Substitutions in an antibody Fv against a Halobacteriovorax PqqD family protein

The starting design was an antibody Fv that sat across the strands and loops of a PqqD family protein from Halobacteriovorax.

Target, possibly a single domain: MSELQINEGLKLQKCDDVVSRKNANDIIVLMKMDDSSSFFKINGVAAEVWDLLSDGKSVKEVLDQLEGEYNVTREVLLGDVSKLITQLVDKNLAVTA

Starting Fv: VH: EVQLQESGPSLVKPSQTLSLTCSVTGDSDNSDDASWIRKFPGNKLEYMGYISESGSTLYHPSLKSRISITRDTSKNQHYLQLSSVTTEDTATYYCANFLLDYWGEGTLVTVSA VL: DIVLTQSPATLSVTPGDSVSLSCRASQSISDNLHWYQQKSHESPRLLIKYADIRASGIPSRFSGSGSGTDFTLSINSVETEDFGMYFCQQATKFPLTFGGGTKLEIK

Folding the sequences together gives this model.
């Protein structure tokens, strides 16, 4: 069981044994390098979130940037970002830093 | 734009090691990792394995005991070695990127006495 | 391994006909199904990714549909350059696997 505490200072790092590639449609594909690896894909706004987090941006910096680009509240964005981070950590694709 | 080109011997004797090179030019984002795929007579395609940017490998379970994928990042080359070949390893061999949207031209390798 | 079964094995048509090629997966792969075309003496060419997204430069007469286990590639009004082999490929789980192919040939 994992418990994840999300705050705006949080940063995320892709696990060293995970391959990440973006295709021409801006879909990001992740695969863990083990014998029974499943492929995980991220698209749309979630792909932008992943790009920013992978660049070393904190949740705060991600929210600050995306809040200016989309017509949604910061609270909705934080919820969506937190859900993505939780999924990535639960699947062992990333760790919090 | 990335370009991949396979090269190596087209004829290999049974029990020997098949050795191929994949040379990558163009987009550097796709030059550090590679997949190897082969197509048998009769049009069956088999994904053989993958080498990541970090040099980690992932191999098809049926090939694990015989396959080795390596690379030389300074030359933008990836290498396939398949040991103890039989006539059943006769196929066209392709290198490709991780997403399989860029493929080399393929090279036919015949295993024959 | 996830097995992909393509049908029919051979499809003989006249240019201008519209056709559908089938791919069935041994377990659900959601929308993680790609289609490739391979003409004689060429490498595979990506046509459709993720069941229904045309790859760059692919004519609109090609379309894909399906999810789960049943997938279809449709070609509306076959042209002479479309004859060749068509393969489906799953991208859900390693090892990546391909279907056995459908040969599209002139009648």

All structures and outcomes here came from prediction, not from laboratory measurement. Numbering is sequential along each chain. Antibody residues are marked heavy or light, and unmarked residues belong to the target.

Heavy Phe98 in CDR-H3 lay against Val19, Arg21, Val29, Met31 and Phe39, with heavy Tyr50, Leu58 and Leu99 packing around it. Salt bridges joined heavy Asp33 and Glu53 to Arg21, heavy Lys64 to Asp35, and light Asp31 to Lys41. Light Tyr50 rested on Ile27 and Lys41, while CDR-L3 made backbone hydrogen bonds with Ser37 and Phe39. Each variant was built on and compared with the parent sequence, the best design up to that point.

Heavy Ser54→Lys/Leu58→Ile, both in CDR-H2, was computed to be favorable. The serine had made no steady contact, whereas the longer, positive lysine formed a salt bridge with target Asp16. The isoleucine traded packing on Met31 for Met33 and Asp34. The new charge pair may have helped, though the substitutions were not tested apart. This variant became the parent sequence.

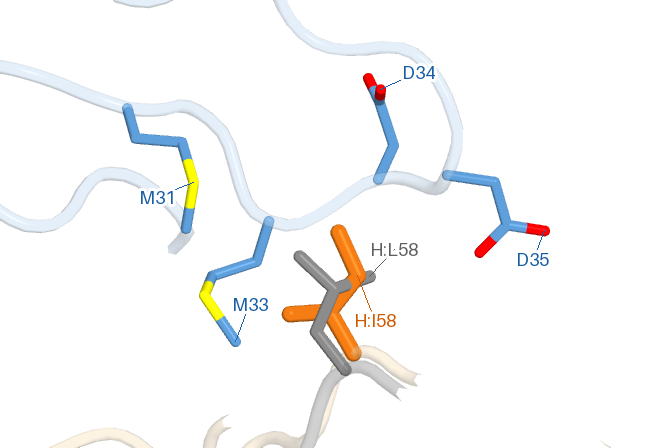
Heavy Leu58→Ile beside target Met31, Met33, Asp34 and Asp35, with the old side chain gray, the new one orange and target residues blue. Here and below, any dashes link polar atoms that lie close in one sampled model; some don't hold up in repeat predictions, and the text doesn't count them.

Heavy Asp33→Asn/Ile58→Ala with light Asp31→Ile was predicted to be very harmful and was dropped. No reliable pose emerged, so the new contacts were unknown. The variant removed the CDR-H1 and CDR-L1 charges that had paired with Arg21 and Lys41 and shortened the side chain covering Met33, any of which could have mattered.

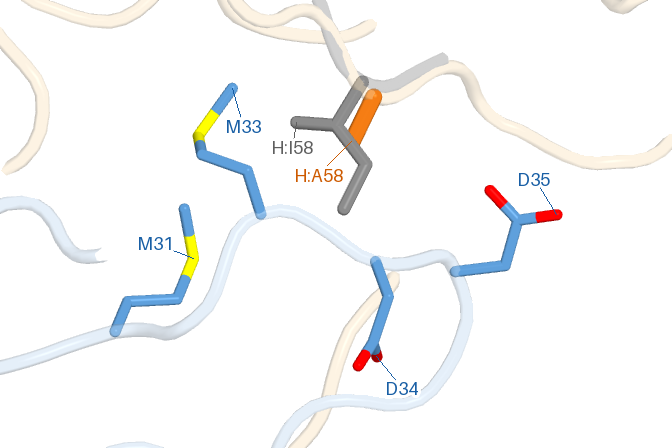
Heavy Ile58→Ala, overlaid on the earlier pose, near target Met31, Met33, Asp34 and Asp35.

Combining heavy Thr57→Ala with light Tyr50→Trp gave what was expected to be a weaker binder, and the parent sequence stayed. Heavy position 57 only grazed Met33 either way. In CDR-L2, tryptophan kept the tyrosine's contacts and added Val29, but light Lys49 lost its hydrogen bond to Asn25. The larger ring may have unsettled that edge of the interface.

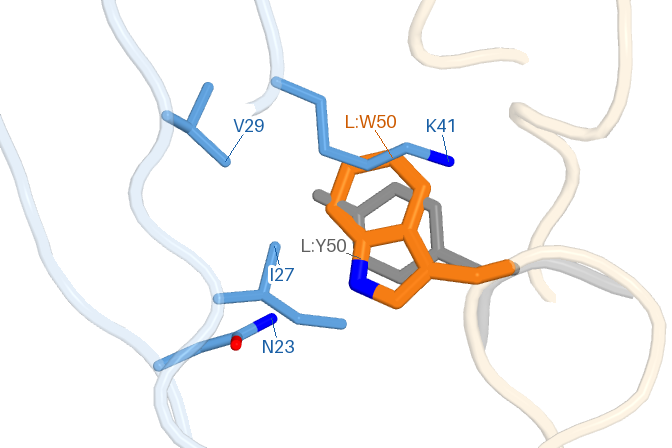
Light Tyr50→Trp with target Asn23, Ile27, Val29 and Lys41.

Heavy Ser52→Gln with light Asn32→Ser was predicted to be harmless but no improvement, so it was not kept. The CDR-H2 glutamine retained packing on Met33, reached Val19 and hydrogen-bonded to the Asp16 backbone. The shorter CDR-L1 serine gave up the asparagine's hydrogen bond to Lys41. Gain and loss may have canceled, or neither may have counted for much.

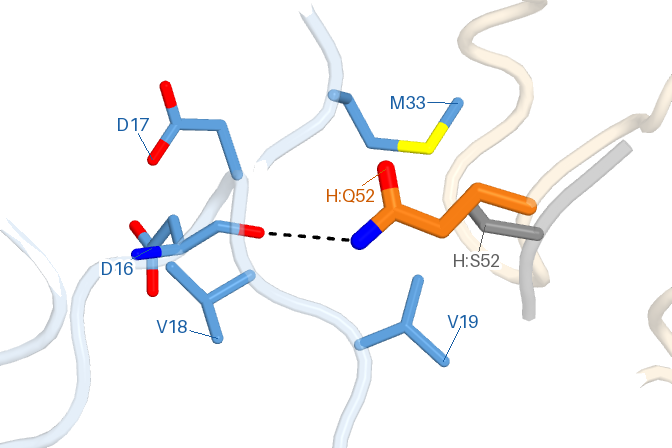
Heavy Ser52→Gln with target Asp16, Asp17, Val18, Val19 and Met33.

Heavy Tyr50→Ile with light Asn32→Glu was computed to be strongly unfavorable and was discarded. The CDR-H2 tyrosine had covered Val19, Met31 and Met33, but isoleucine only brushed the methionines, and heavy Lys54 lost its bridge to Asp16. The glutamate turned a hydrogen bond with Lys41 into a salt bridge, which apparently could not offset these losses.

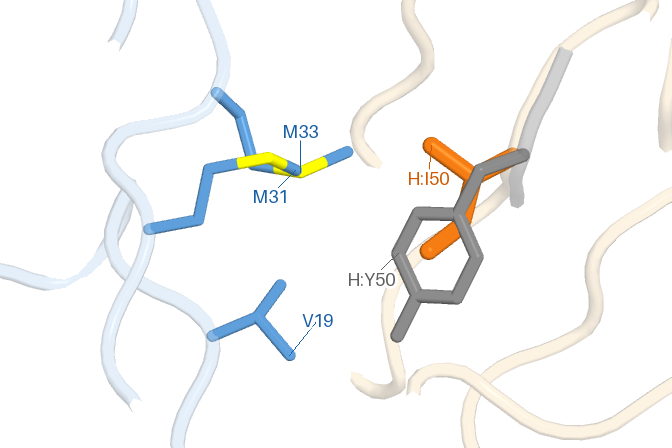
Heavy Tyr50→Ile facing target Val19, Met31 and Met33.

The variant heavy Phe98→Gly with light Asn32→Phe was expected to be a much weaker binder and was set aside. Glycine has no side chain to cover the largely hydrophobic patch that the ring had occupied. The light-chain phenylalanine packed on Phe39, Phe40 and Lys41, but the pose shifted and the salt bridges to Asp16 and Asp35 disappeared. A ring added elsewhere seemed no replacement for the central one.

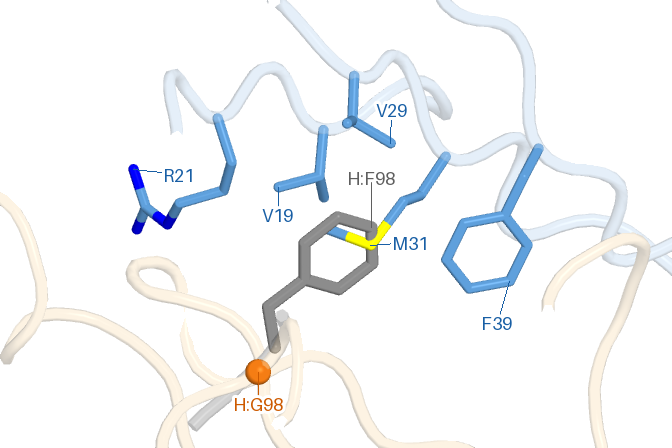
Heavy Phe98→Gly with target Val19, Arg21, Val29, Met31 and Phe39.

Heavy Tyr50→Ala with light Tyr50→Leu/Ala91→Trp was predicted to be very harmful and went no further. Both tyrosines gave way to smaller residues that hardly reached the target. The CDR-L3 tryptophan packed on Val29, Phe39 and Lys41, where alanine had only skimmed Phe39. However, heavy Phe98 lost Arg21 and Val29, suggesting that the new bulk competed for the same surface.

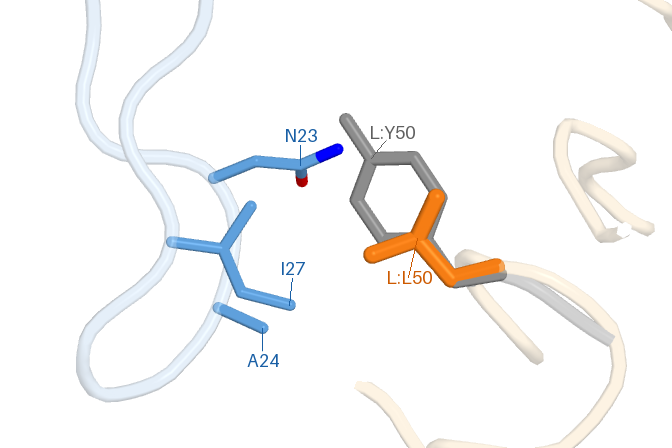
Light Tyr50→Leu, with the old binder overlaid on the new pose, near target Asn23, Ala24 and Ile27.

Heavy Phe98→Met/Leu99→Trp was computed to be highly unfavorable, leaving the parent sequence in place. No dependable pose was found. The original CDR-H3 pair had shared Arg21 and Val29, with the leucine also touching Asn23. Both replacements were hydrophobic, so their shapes may have been the difficulty: a flexible chain replaced a flat ring, and a bulky ring replaced leucine.

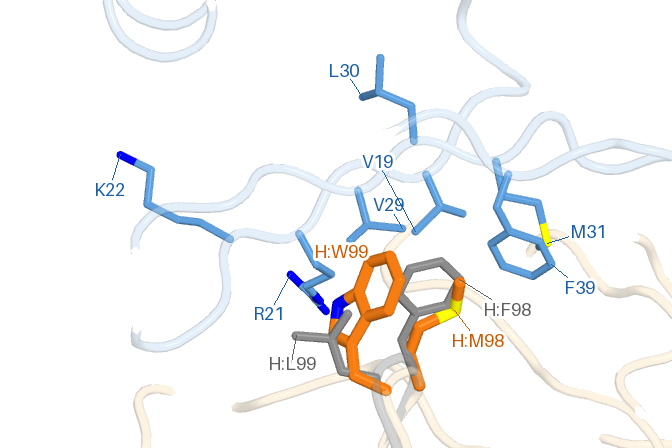
Heavy Phe98→Met/Leu99→Trp, overlaid on the earlier pose, with target residues including Val19, Arg21, Val29, Met31 and Phe39.

Heavy Asp33→His with light Asn32→Gly/Thr92→Lys was expected to be a weaker binder and was not retained. Histidine packed on Arg21 and hydrogen-bonded to it, but the salt bridge passed to neighboring heavy Asp32. Glycine lost the bond to Lys41, while lysine preserved the backbone bond to Phe39. Heavy Tyr50 and Ser52 also slipped off Met31 and Met33, respectively, so the cost may have been shared.

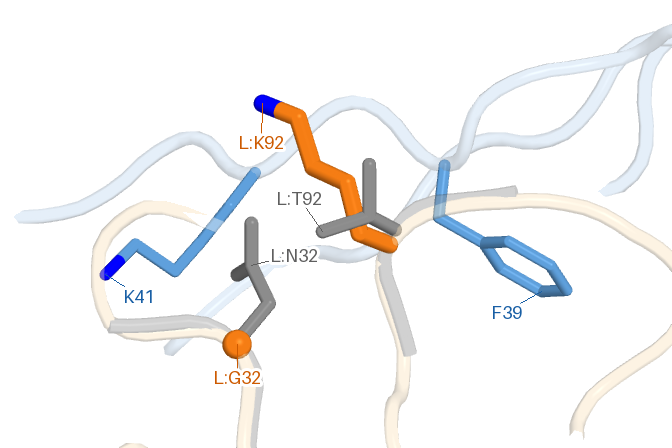
Light Thr92→Lys/Asn32→Gly with target Phe39 and Lys41.

Heavy Ser31→Pro/Ser52→Asn with light Thr92→Leu was predicted to be helpful and became the parent sequence. Direct contacts did not explain the gain. Proline, like serine, stayed clear of the target, asparagine still packed on Met33, and leucine kept the backbone bond to Phe39. Nearby, heavy Asn30 gained packing on Arg21, heavy Ile58 took over Met31 from heavy Tyr50, and heavy Lys54 came near the like-charged Lys14. Proline restricts the backbone and may have steadied CDR-H1.

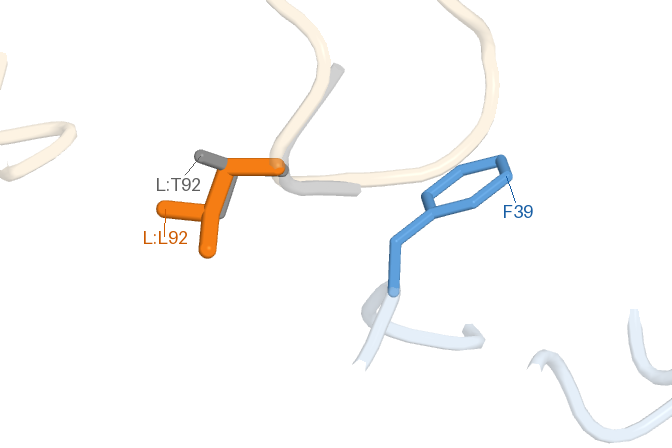
Light Thr92→Leu beside target Phe39.

Heavy Tyr59→Ile/Phe98→Arg was computed to be strongly unfavorable and was dropped. The Fv adopted a different pose, with the arginine contacting Asn71 and Val72 instead of the original patch. Position 59 lost only a faint touch on Asp35. A positive charge would plausibly be unwelcome among hydrophobic residues and next to Arg21.

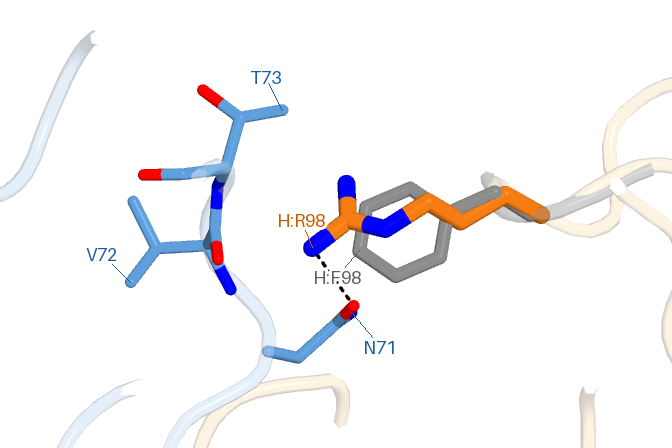
Heavy Phe98→Arg, with the old binder overlaid on the new pose, near target Asn71, Val72 and Thr73.

With heavy Tyr59→Met/Phe98→Trp and light Phe94→Tyr, the Fv was expected to be a much weaker binder, and the parent sequence stood. Tryptophan kept all the phenylalanine's partners and added Ser20. The CDR-L3 tyrosine exchanged packing on Asp35 for Met31, Ser37 and Phe39, while the methionine made no steady contact. Yet heavy Tyr50 lost Val19 and heavy Glu53 lost its bridge to Arg21, perhaps because the larger rings displaced their neighbors.

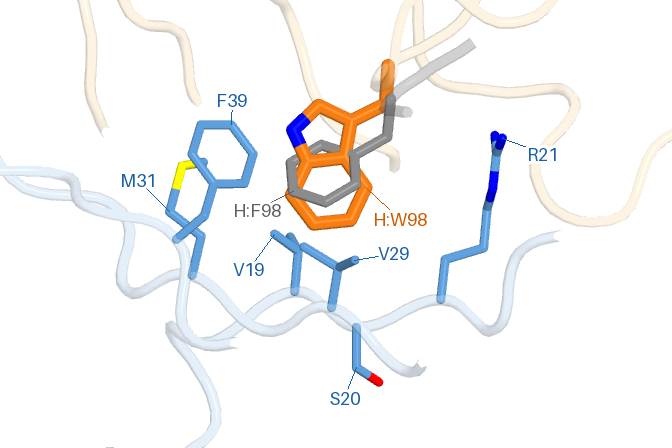
Heavy Phe98→Trp with target Val19, Ser20, Arg21, Val29, Met31 and Phe39.

Heavy Asp33→Trp/Tyr50→Phe with light Leu96→Ile was predicted to be very harmful and was discarded. Phenylalanine still packed on Val19 and Met33, and the CDR-L3 isoleucine still met Phe39. Tryptophan, however, abandoned the Arg21 salt bridge without making a steady contact of its own, and heavy Phe98 lost Val29. The missing negative charge was a likely contributor.

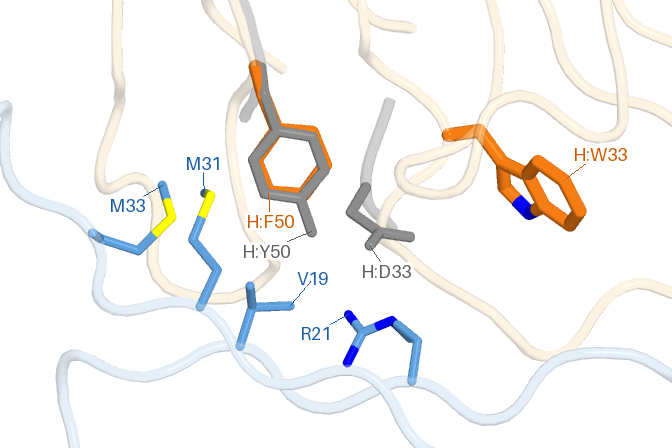
Heavy Tyr50→Phe/Asp33→Trp with target Val19, Arg21, Met31 and Met33.

Heavy Phe98→Val with light Lys49→His/Lys93→Tyr was computed to be highly unfavorable and was not kept. Its pose was too uncertain to interpret. The framework lysine had hydrogen-bonded to Asn25, and the CDR-L3 lysine had packed on Ser38. Valine was probably too small to span the central patch, although the lysine substitutions could also have contributed.

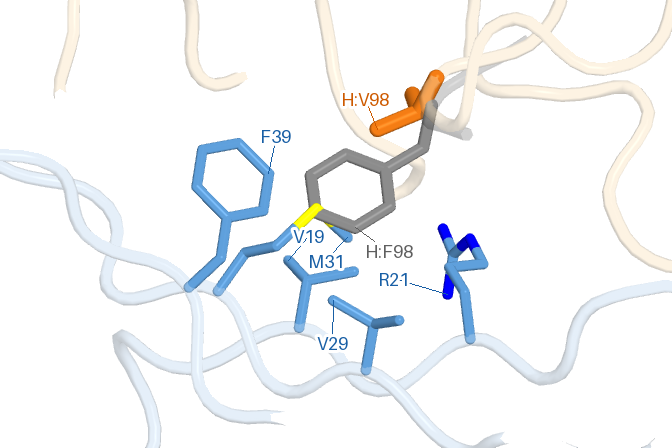
Heavy Phe98→Val with target Val19, Arg21, Val29, Met31 and Phe39.

Heavy Tyr50→Leu/Lys54→Arg with light Ile53→Leu was expected to be a weaker binder and was set aside. The heavy-chain leucine kept Val19 and Met33, arginine kept the Asp16 salt bridge, and light position 53 remained marginal. The hydrogen bond to the Asp16 backbone passed from heavy position 54 to heavy Asn52. Elsewhere, heavy Glu53 lost Arg21 and heavy Phe98 lost Met31, which may have outweighed the preserved contacts.

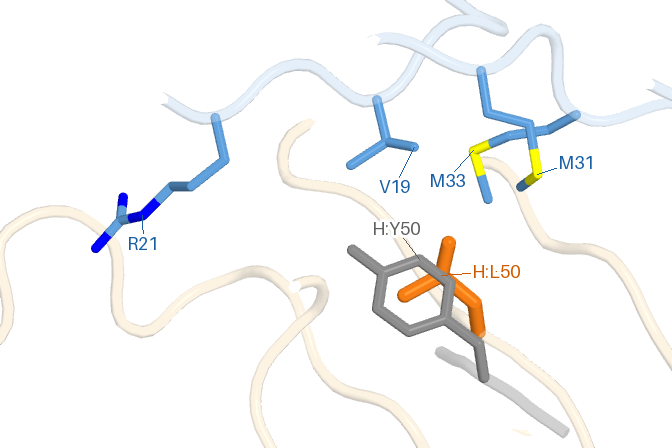
Heavy Tyr50→Leu with target Val19, Arg21, Met31 and Met33.

Heavy Asn30→Asp/Asp33→Glu with light Leu96→Ala was computed to be favorable and became the parent sequence. Glutamate maintained the Arg21 salt bridge with a longer side chain. Heavy position 30 let go of Arg21, but heavy Pro31 now packed on it and heavy Tyr50 hydrogen-bonded to it. The alanine gave up Phe39, light Phe94 gained Met31, and light Asn32 lost its bond to Lys41. A better fit around Arg21 was a plausible cause, though no substitution was isolated.

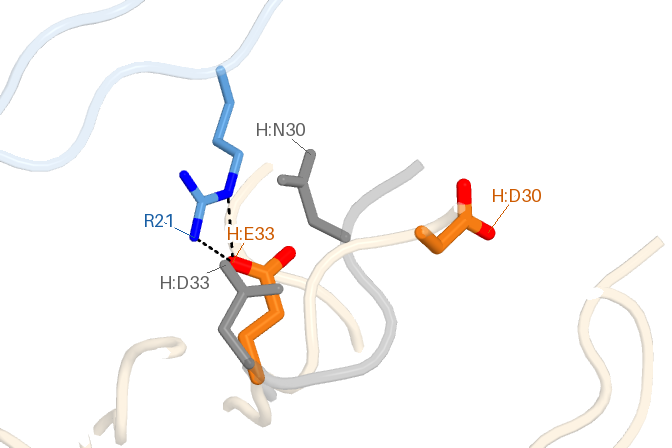
Heavy Asp33→Glu/Asn30→Asp around target Arg21.

Heavy Lys54→Tyr/Phe98→Arg was predicted to be very harmful, and the parent sequence was unchanged. No trustworthy pose was obtained. Tyrosine lacked the charge that had paired with Asp16, and arginine again replaced the central ring. The result fitted the idea that this patch tolerated a positive side chain poorly.

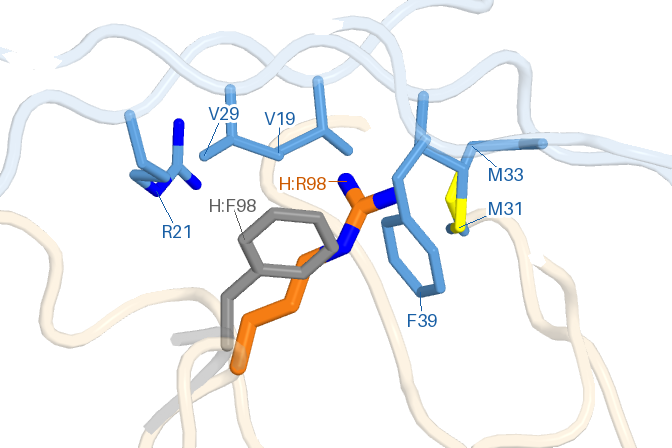
Heavy Lys54→Tyr/Phe98→Arg, with only position 98 featured and overlaid on the earlier pose, near target Val19, Arg21, Val29, Met31, Met33 and Phe39.

Heavy Ser56→Asn/Asp101→Glu was computed to be neutral and was not carried forward. The CDR-H2 asparagine brushed Asp16 and Asp17 as well as Met33, and the CDR-H3 glutamate brushed Ala24 as well as Asn23. Both positions remained at the fringe, which probably explained why slightly longer side chains changed little.

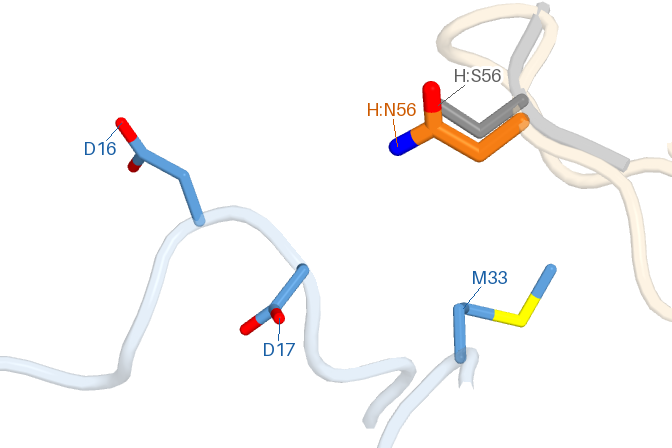
Heavy Ser56→Asn near target Asp16, Asp17 and Met33.

The best design overall carried heavy Asn30→Asp/Ser31→Pro/Asp33→Glu/Ser52→Asn/Ser54→Lys/Leu58→Ile and light Thr92→Leu/Leu96→Ala. It was expected to be a much stronger binder than the starting Fv, and its interface was predicted with confidence.

Final Fv: VH: EVQLQESGPSLVKPSQTLSLTCSVTGDSDDPDEASWIRKFPGNKLEYMGYINEKGSTIYHPSLKSRISITRDTSKNQHYLQLSSVTTEDTATYYCANFLLDYWGEGTLVTVSA VL: DIVLTQSPATLSVTPGDSVSLSCRASQSISDNLHWYQQKSHESPRLLIKYADIRASGIPSRFSGSGSGTDFTLSINSVETEDFGMYFCQQALKFPATFGGGTKLEIK

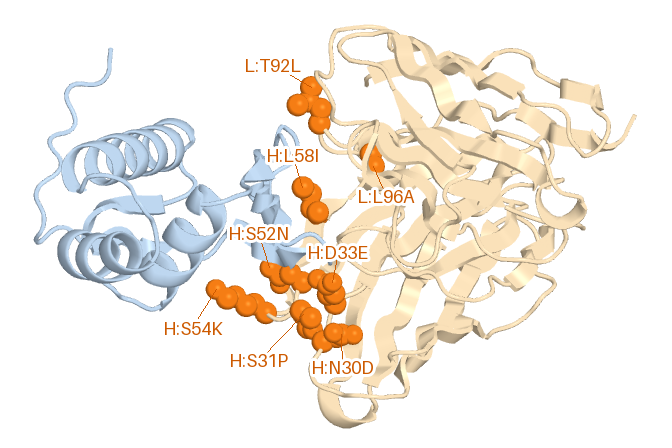
The final complex, with the target pale blue, the binder pale orange and side chains that differ from the start as orange spheres.

Because every variant combined substitutions, the preferences of single positions remained inferences. The predictions favored phenylalanine at heavy 98, against Val19, Arg21, Val29, Met31 and Phe39, with heavy Leu99 beside it. Every variant with a smaller, larger, more flexible or charged residue at heavy 98 fared much worse. They also favored tyrosine at position 50 of both chains, and heavy Ile58 over the target's methionines.

Around that core, the predictions favored complementary charges: an acid at heavy 33 together with heavy Glu53 for Arg21, heavy Lys54 for Asp16, heavy Lys64 for Asp35, and light Asp31 for Lys41. The CDR-L3 backbone bonds to Ser37 and Phe39 persisted through side-chain changes, while the hydrogen bond from light 32 and the packing from light 96 appeared dispensable. The changes to avoid were removing the acid at heavy 33, trimming the central aromatic residues, and adding bulk that gained contacts at its neighbors' expense.